# Nanobody variants against a Paenibacillus YraN family protein

Target, a YraN family protein from Paenibacillus: MTKSRKAAGTEGERLAQEHLALYGYEILDVNWRCKAGELDIVAKKDGTLIFVEVRARTASSMHAFGAPQESVDYRKRMKLRRLAEIYLLQTGRSGVPVRFDVIAVTLASIGGASDIRHIQNAL

Starting nanobody binder, numbered sequentially along the chain: EVQLVESGGGVVQPGGSLRLSCVASRITSPIDIMAWYRQTPGNQRDWLATINYYGRTKYADSVKGRFTVSRDNAKNTVYLQMNSLRPEDTALYYCRDALGRYWGQGTLVTVSS

Computed backbone of the complex, before any changes:
């Protein structure tokens, strides 16, 4: 894995968190881990718990591979739902309404984002 | 560990104004994103307004046009100017370091008719 991919992923997650915070989402956890995997961002808004998957690409990577993936395939959806259930149990939040979102970030070569797309109910 | 202290709460008549302050201490750099919330007994905290380091703001619909968030980065302070206050604005008001996930202890605002 190249340094630019790690940097893009980290910067994408930072930008996604800033986006969520600016739009009134209460960020509860970032990079939450359990034995089954990891959740990128867990946030709350209007009584709903939102699990956010972050997708990021650099501008140069976008030219080679296209825009960041905004959808999540079936296997990843099932894994995310399982992780969310574990989160709800471990935090005592069973029964709370849940939502799964994707934030797709296209990173600018000079820093920051050239595009942020927040796709609600992306699963 | 970041410490946030709200002040400026009090008792005011409907239609009045108050200015809340939130001072951040024990920080190594200015807090990027600060938010204001309020809470009434038995309810969850409601988001009101957010301001980033460069002064970009967002507001909940319930307070748009009546409340203004601002900041003074040199003083590590964020303000909430509350105008045209209504009895339903009575609440405990909190500031939050949104990215560091720290809360202040709150300041009480009472709007009584």
């Amino acid at each position: 894995m190249t340094k630019s991919r790690k940097a893009a992923g980290t910067e994408g997650e930072r930008l996604a968190q800033e986006h969520l915070a600016l739009y009134g989402y209460e960020i509860l956890d970032v990079n939450w881990r359990c034995k089954a995997g990891e959740l990128d961002i867990v946030a709350k808004k209007d009584g709903t718990l939102i699990f956010v998957e972050v997708r990021a690409r650099t501008a140069s990577s976008m030219h080679a591979f296209g825009a960041p993936q905004e959808s999540v395939d079936y296997r990843k959806r099932m894994k995310l739902r399982r992780l969310a259930e574990i989160y709800l149990l471990q935090t005592g939040r069973s029964g709370v309404p849940v939502r799964f979102d994707v934030i797709a970030v296209t990173l600018a070569s000079i820093g920051g984002a050239s595009d942020i797309r927040h796709i609600q109910n992306a699963l | 560990e970041v410490q946030l202290v709200e002040s400026g709460g009090g008792v005011v008549q409907p239609g009045g104004s108050l200015r809340l302050s939130c001072v951040a201490s024990r920080i190594t750099s200015p807090i990027d994103i600060m938010a204001w919330y309020r809470q009434t007994p038995g309810n969850q905290r409601d988001w009101l307004a957010t301001i980033n380091y460069y002064g970009r703001t967002k507001y909940a619909d319930s307070v748009k046009g009546r409340f203004t968030v601002s900041r003074d980065n040199a003083k590590n302070t964020v303000y909430l100017q509350m105008n045209s206050l209504r009895p339903e604005d009575t609440a405990l008001y909190y500031c939050r370091d949104a990215l560091g996930r720290y809360w202040g202890q709150g300041t009480l605002v009472t709007v009584s008719s």

All structures and binding effects described here were predicted by computation rather than measured in a laboratory.

## CDR3 and CDR2

The edit G100→R, in the binder's CDR3, gave a variant more likely to bind, by the model, and it became the parent. Neither glycine nor arginine made steady contact with the target, and binder R96 lost its salt bridge to target E26. The contacts therefore did not explain the gain, though replacing a flexible glycine may have restrained the loop.

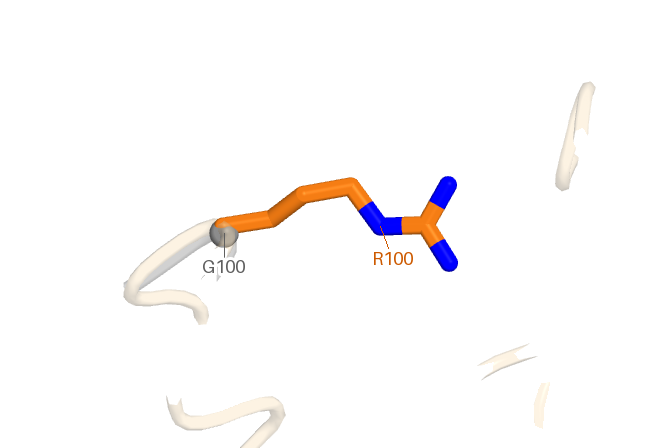
G100→R, with no target residue near enough to draw; close-ups show the old side chain in gray, the new in orange and target residues in blue. The close-ups each come from a single predicted structure, whose polar contacts are dashed; only those that persist from model to model count as bonds in the text.

T57→I, in CDR2, raised the predicted likelihood of binding and was carried forward. Neither side chain held a steady contact with the target. Elsewhere, binder D32 formed a salt bridge with target R14, and binder T50 settled against target A21, so any benefit was probably indirect.

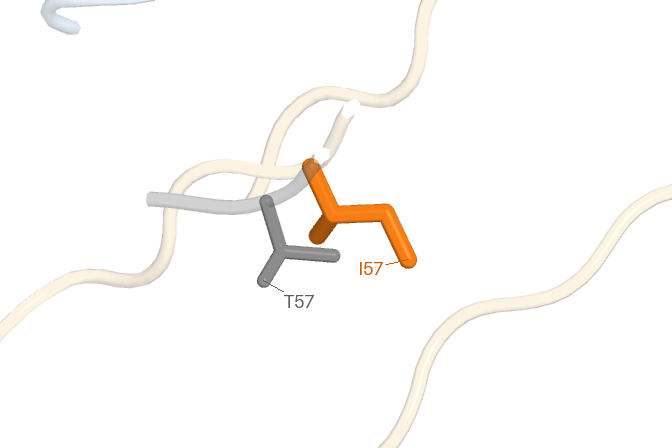
T57→I, with no target residue within drawing range.

## CDR2 against the target helix

With T50→K, the model judged the binder far less likely to bind, and the parent was kept. The CDR2 threonine had hydrogen-bonded to the backbone of target A21 while resting against A21 and L22. The lysine variant could not be placed with confidence, which suggested that a long, charged side chain did not fit so close to the helix.

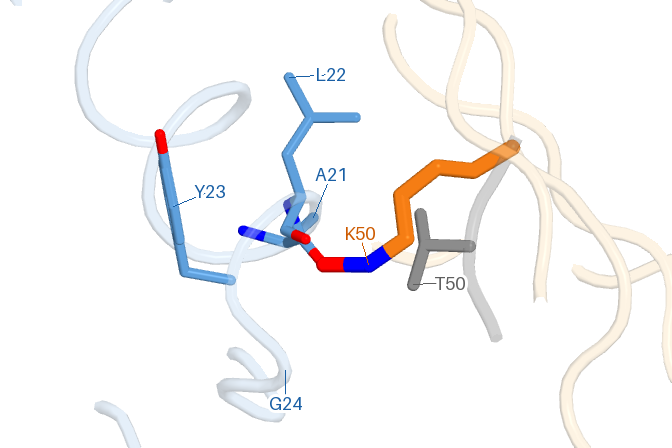
T50→K beside target A21, L22, Y23 and G24.

K58→I made binding more likely in the model, and this variant became the parent. Like the lysine, the CDR2 isoleucine lay against target L22 and Y23, and an uncharged side chain plausibly suited these hydrophobic neighbors better. The gain came even though binder D32 lost its bridge to target R14 and binder T50 lost its packing against target A21.

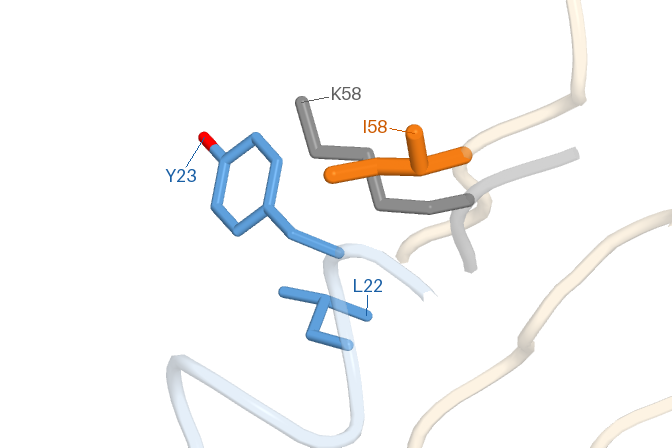
K58→I beside target L22 and Y23.

## CDR1 against the target helix

The CDR1 edit I33→V was also predicted to make binding more likely, and it was kept. Isoleucine had touched target E18 and A21, whereas valine, one carbon smaller, touched only E18. Binder D32 regained its bridge to target R14 and binder T50 its packing on target A21, while binder L99 drew away from target E18. The smaller side chain may have let its neighbors sit better on the helix.

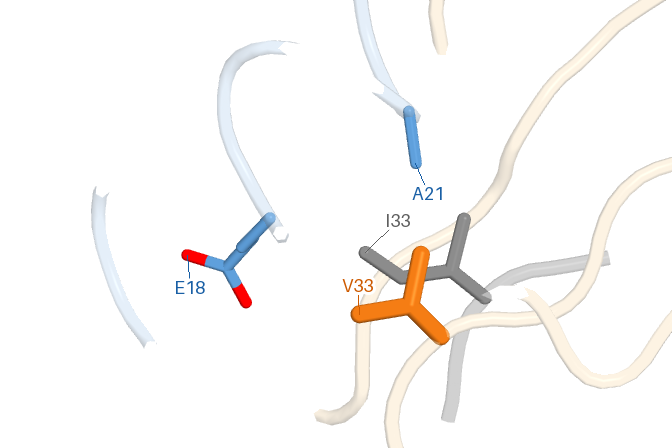
I33→V beside target E18 and A21.

## CDR3 at the target strand

R101→G left the binder much less likely to bind, by the model, and was dropped. The CDR3 arginine had lain along target I27 and L28, and without it there was no reliable bound structure. Glycine removed that packing surface and may also have loosened the loop.

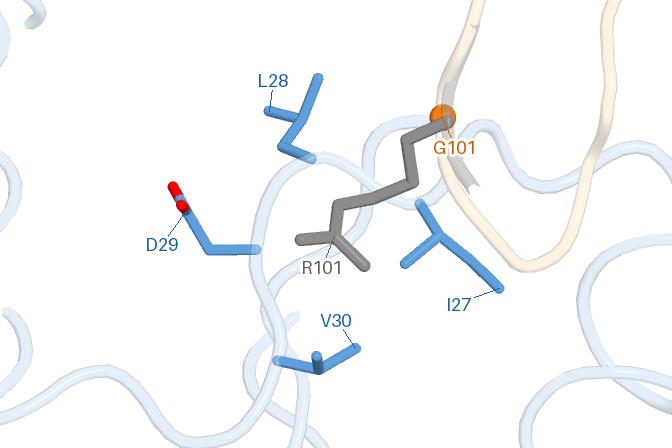
R101→G, overlaid on the parent's pose, with target I27, L28, D29 and V30.

For R101→S, the predicted chance of binding also fell sharply, so the parent stayed. Again the model found no convincing placement. Because serine is less flexible than glycine, the shared problem was more probably the loss of arginine's reach to target I27 and L28, or of its charge near target D29.

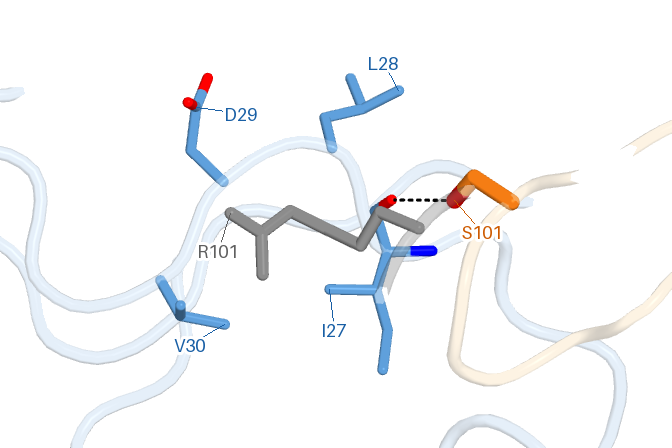
R101→S beside target I27, L28, D29 and V30.

## The binder loops around the target helix

N52→T left the variant about as likely to bind as the parent, by the model, and was not adopted at this step. The CDR2 asparagine had only grazed target E18 and L22, while the branched threonine packed against both. That closer contact brought no clear advantage by itself.

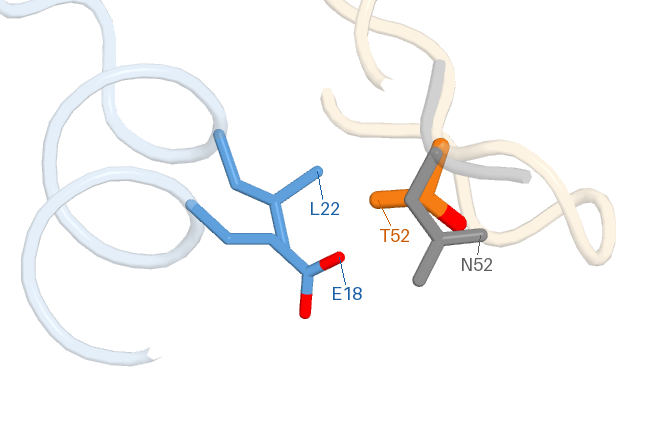
N52→T beside target E18 and L22.

V33→F was far less likely to bind in the model and was discarded. Where valine had touched only target E18, the ring met E18, A21 and L22. Binder A98 also reached target A21, and binder L99 reached target E18. However, binder D32 lost its bridge to target R14, and binder R101 exchanged packing on target L28 for a hydrogen bond to its backbone. The bulky ring may have forced a less favorable fit despite the added contacts.

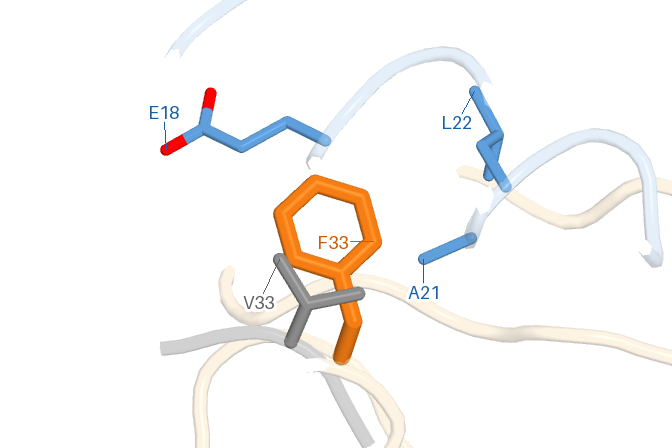
V33→F beside target E18, A21 and L22.

The model saw little difference after T50→S, and threonine was retained. Serine kept the hydrogen bond to the backbone of target A21 and the contact with L22, but no longer packed against A21. Binder V33 picked up that contact, and binder D32 came against target E18. Together with the lysine result, this suggested that a small hydroxyl-bearing side chain mattered more than threonine's methyl group.

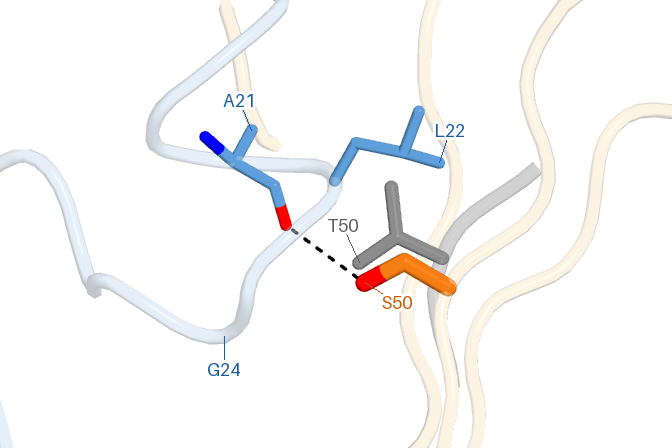
T50→S beside target A21, L22 and G24.

L99→K, in CDR3, greatly lowered the modelled likelihood of binding, and the parent was unchanged. Leucine had rested against target Q17, but the lysine variant had no dependable bound position. Although target E18 offered an opposite charge nearby, the site appeared to prefer a nonpolar side chain, perhaps partly because target R14 was also close.

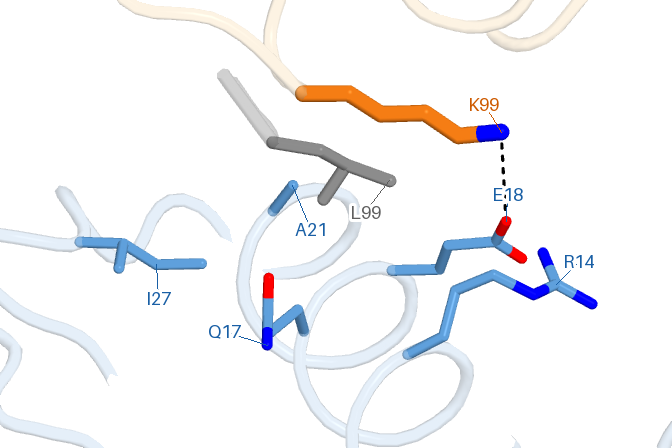
L99→K beside target R14, Q17, E18, A21 and I27.

With I58→W, binding became much less likely, by the model, and the edit was set aside. Isoleucine had fitted against target L22 and Y23, whereas the tryptophan variant could not be positioned reliably. Hydrophobicity alone was apparently not enough, and the large, rigid ring probably crowded this part of the interface.

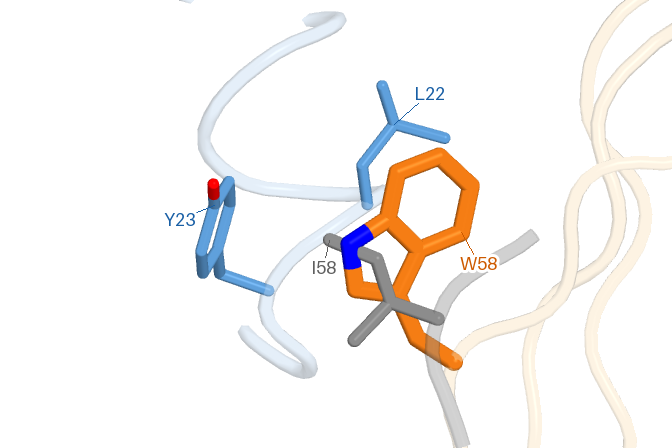
I58→W beside target L22 and Y23.

V33→K was predicted to be far less likely to bind and was not kept. Valine's contact with target E18 might have suggested room for a salt bridge, but lysine yielded no trustworthy complex. With valine preferred over isoleucine, phenylalanine and lysine, the position seemed to need a compact, uncharged side chain.

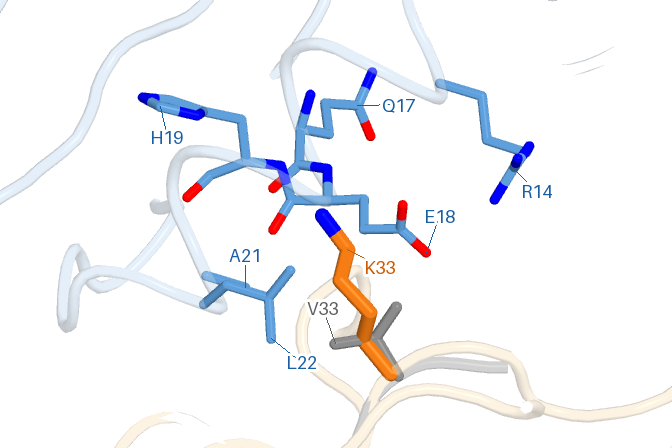
V33→K, overlaid on the parent's pose, with target R14, Q17, E18, H19, A21 and L22.

## The CDR3 arginines and the strand edge

The paired edit R96→K + R101→K made the binder far less likely to bind, by the model, and both arginines were retained. Binder R96 had hydrogen-bonded to the backbone of target I27, while K96 only brushed target E26. Binder K101 gave up arginine's packing on target I27 and L28, but made a hydrogen bond to the L28 backbone and a salt bridge with target D29. Binder L99 gained contact with target E18, and binder D32 lost its bridge to target R14. The loss could not be assigned to either edit, but preserving both positive charges was not sufficient.

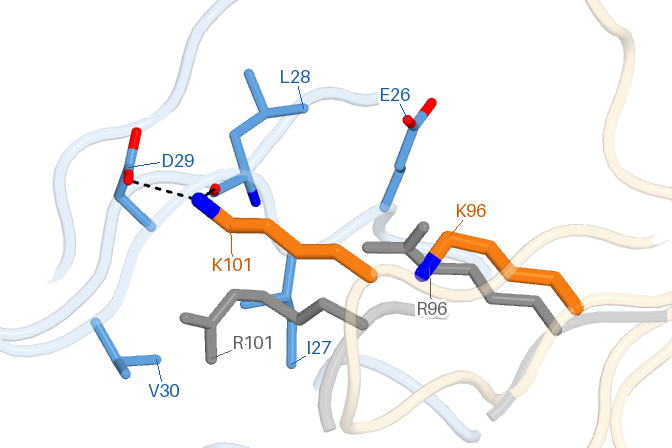
R96→K + R101→K beside target E26, I27, L28, D29 and V30.

R96→Y caused a large fall in the predicted likelihood of binding, so the parent stood. Tyrosine lay against target E26 but lacked arginine's hydrogen bond to the I27 backbone, and binder R101 lost its packing on target L28. Both replacements at position 96 had lost that hydrogen bond, suggesting that arginine's long reach and guanidinium group helped anchor CDR3 to the strand.

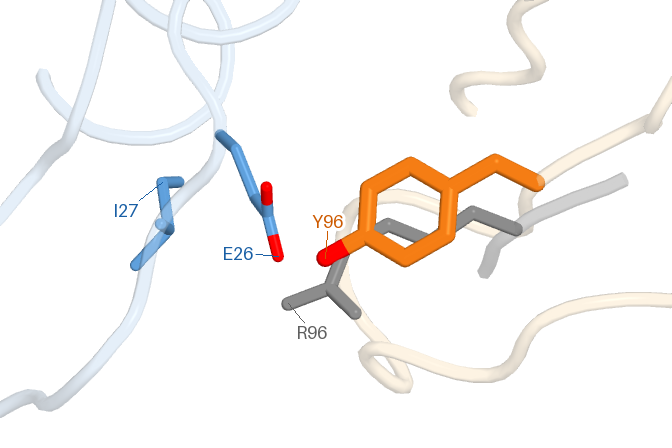
R96→Y beside target E26 and I27.

## CDR2 around target L22

Together, N52→T + I58→G gave a variant more likely to bind, by the model, and it became the parent. Binder T52 again packed against target E18 and L22, which asparagine had only skimmed. Binder G58 gave up isoleucine's packing on target L22 and Y23, keeping just a faint contact with L22. Binder framework residue W47 now reached L22, and binder R56 traded a hydrogen bond to target Y23 for a salt bridge with target E18.

Since N52→T alone had made little difference to the same parent, the gain pointed to I58→G, either by itself or in combination with threonine. Removing the side chain may have let W47 and R56 settle closer, consistent with tryptophan's poor result at position 58.

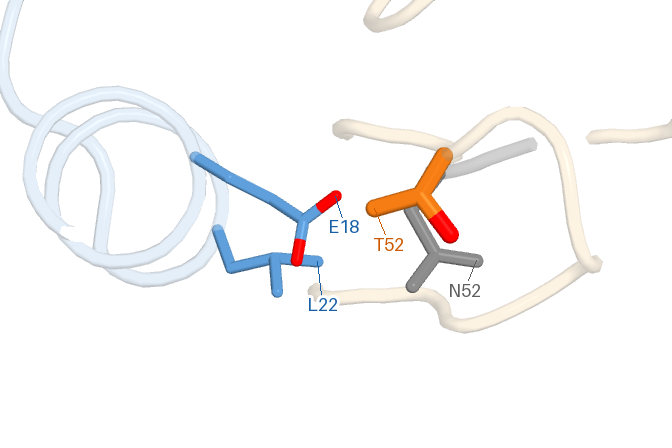
The N52→T edit of the pair, beside target E18 and L22.

I57→L left the predicted likelihood of binding essentially unchanged, and isoleucine was kept. Both side chains made only glancing contact with target L22, so the difference in branching probably had little to act on.

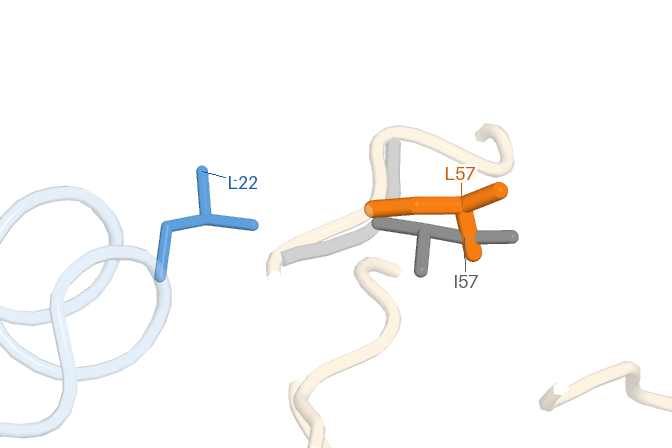
I57→L beside target L22.

## The whole interface

The best design carried I33→V + N52→T + T57→I + I58→G + G100→R. By the model, it was far more likely to bind than the starting nanobody, and its interface was predicted with confidence.

Its sequence: EVQLVESGGGVVQPGGSLRLSCVASRITSPIDVMAWYRQTPGNQRDWLATITYYGRIGYADSVKGRFTVSRDNAKNTVYLQMNSLRPEDTALYYCRDALRRYWGQGTLVTVSS

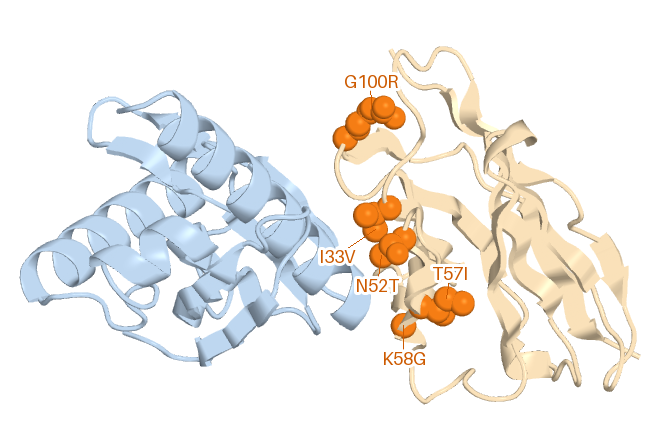
The whole final complex, with the target in pale blue, the binder in pale orange and side chains that differ from the start as orange spheres.

The predictions favored a binder that fitted closely against the target helix and anchored on the neighboring strand. At the strand, they favored arginine at binder positions 96 and 101: R96 hydrogen-bonded to the backbone of target I27, while R101 packed on I27 and L28 and hydrogen-bonded to the L28 backbone. Binder W103, which was never varied, lay against target E26.

At the helix, the model favored compact valine at binder position 33 against target E18, nonpolar leucine at 99 against target Q17, and threonine or serine at 50 to hydrogen-bond to the target A21 backbone. Binder W47, T50, T52 and R56 surrounded target L22, an arrangement that did best with glycine at 58 alongside T52. Binder D32 and R56, also never varied, formed salt bridges with target R14 and E18, respectively. Arginine at binder position 100 and isoleucine or leucine at 57 were favored with little or no direct contact.

The predictions argued against large rings at binder positions 33 and 58, lysine at 33, 50 or 99, and every tested replacement of the two strand-facing arginines. Extra contacts or an opposite charge nearby were no guarantee of better predicted binding, and at positions 33 and 58 the preferred side chain was the smallest one tried.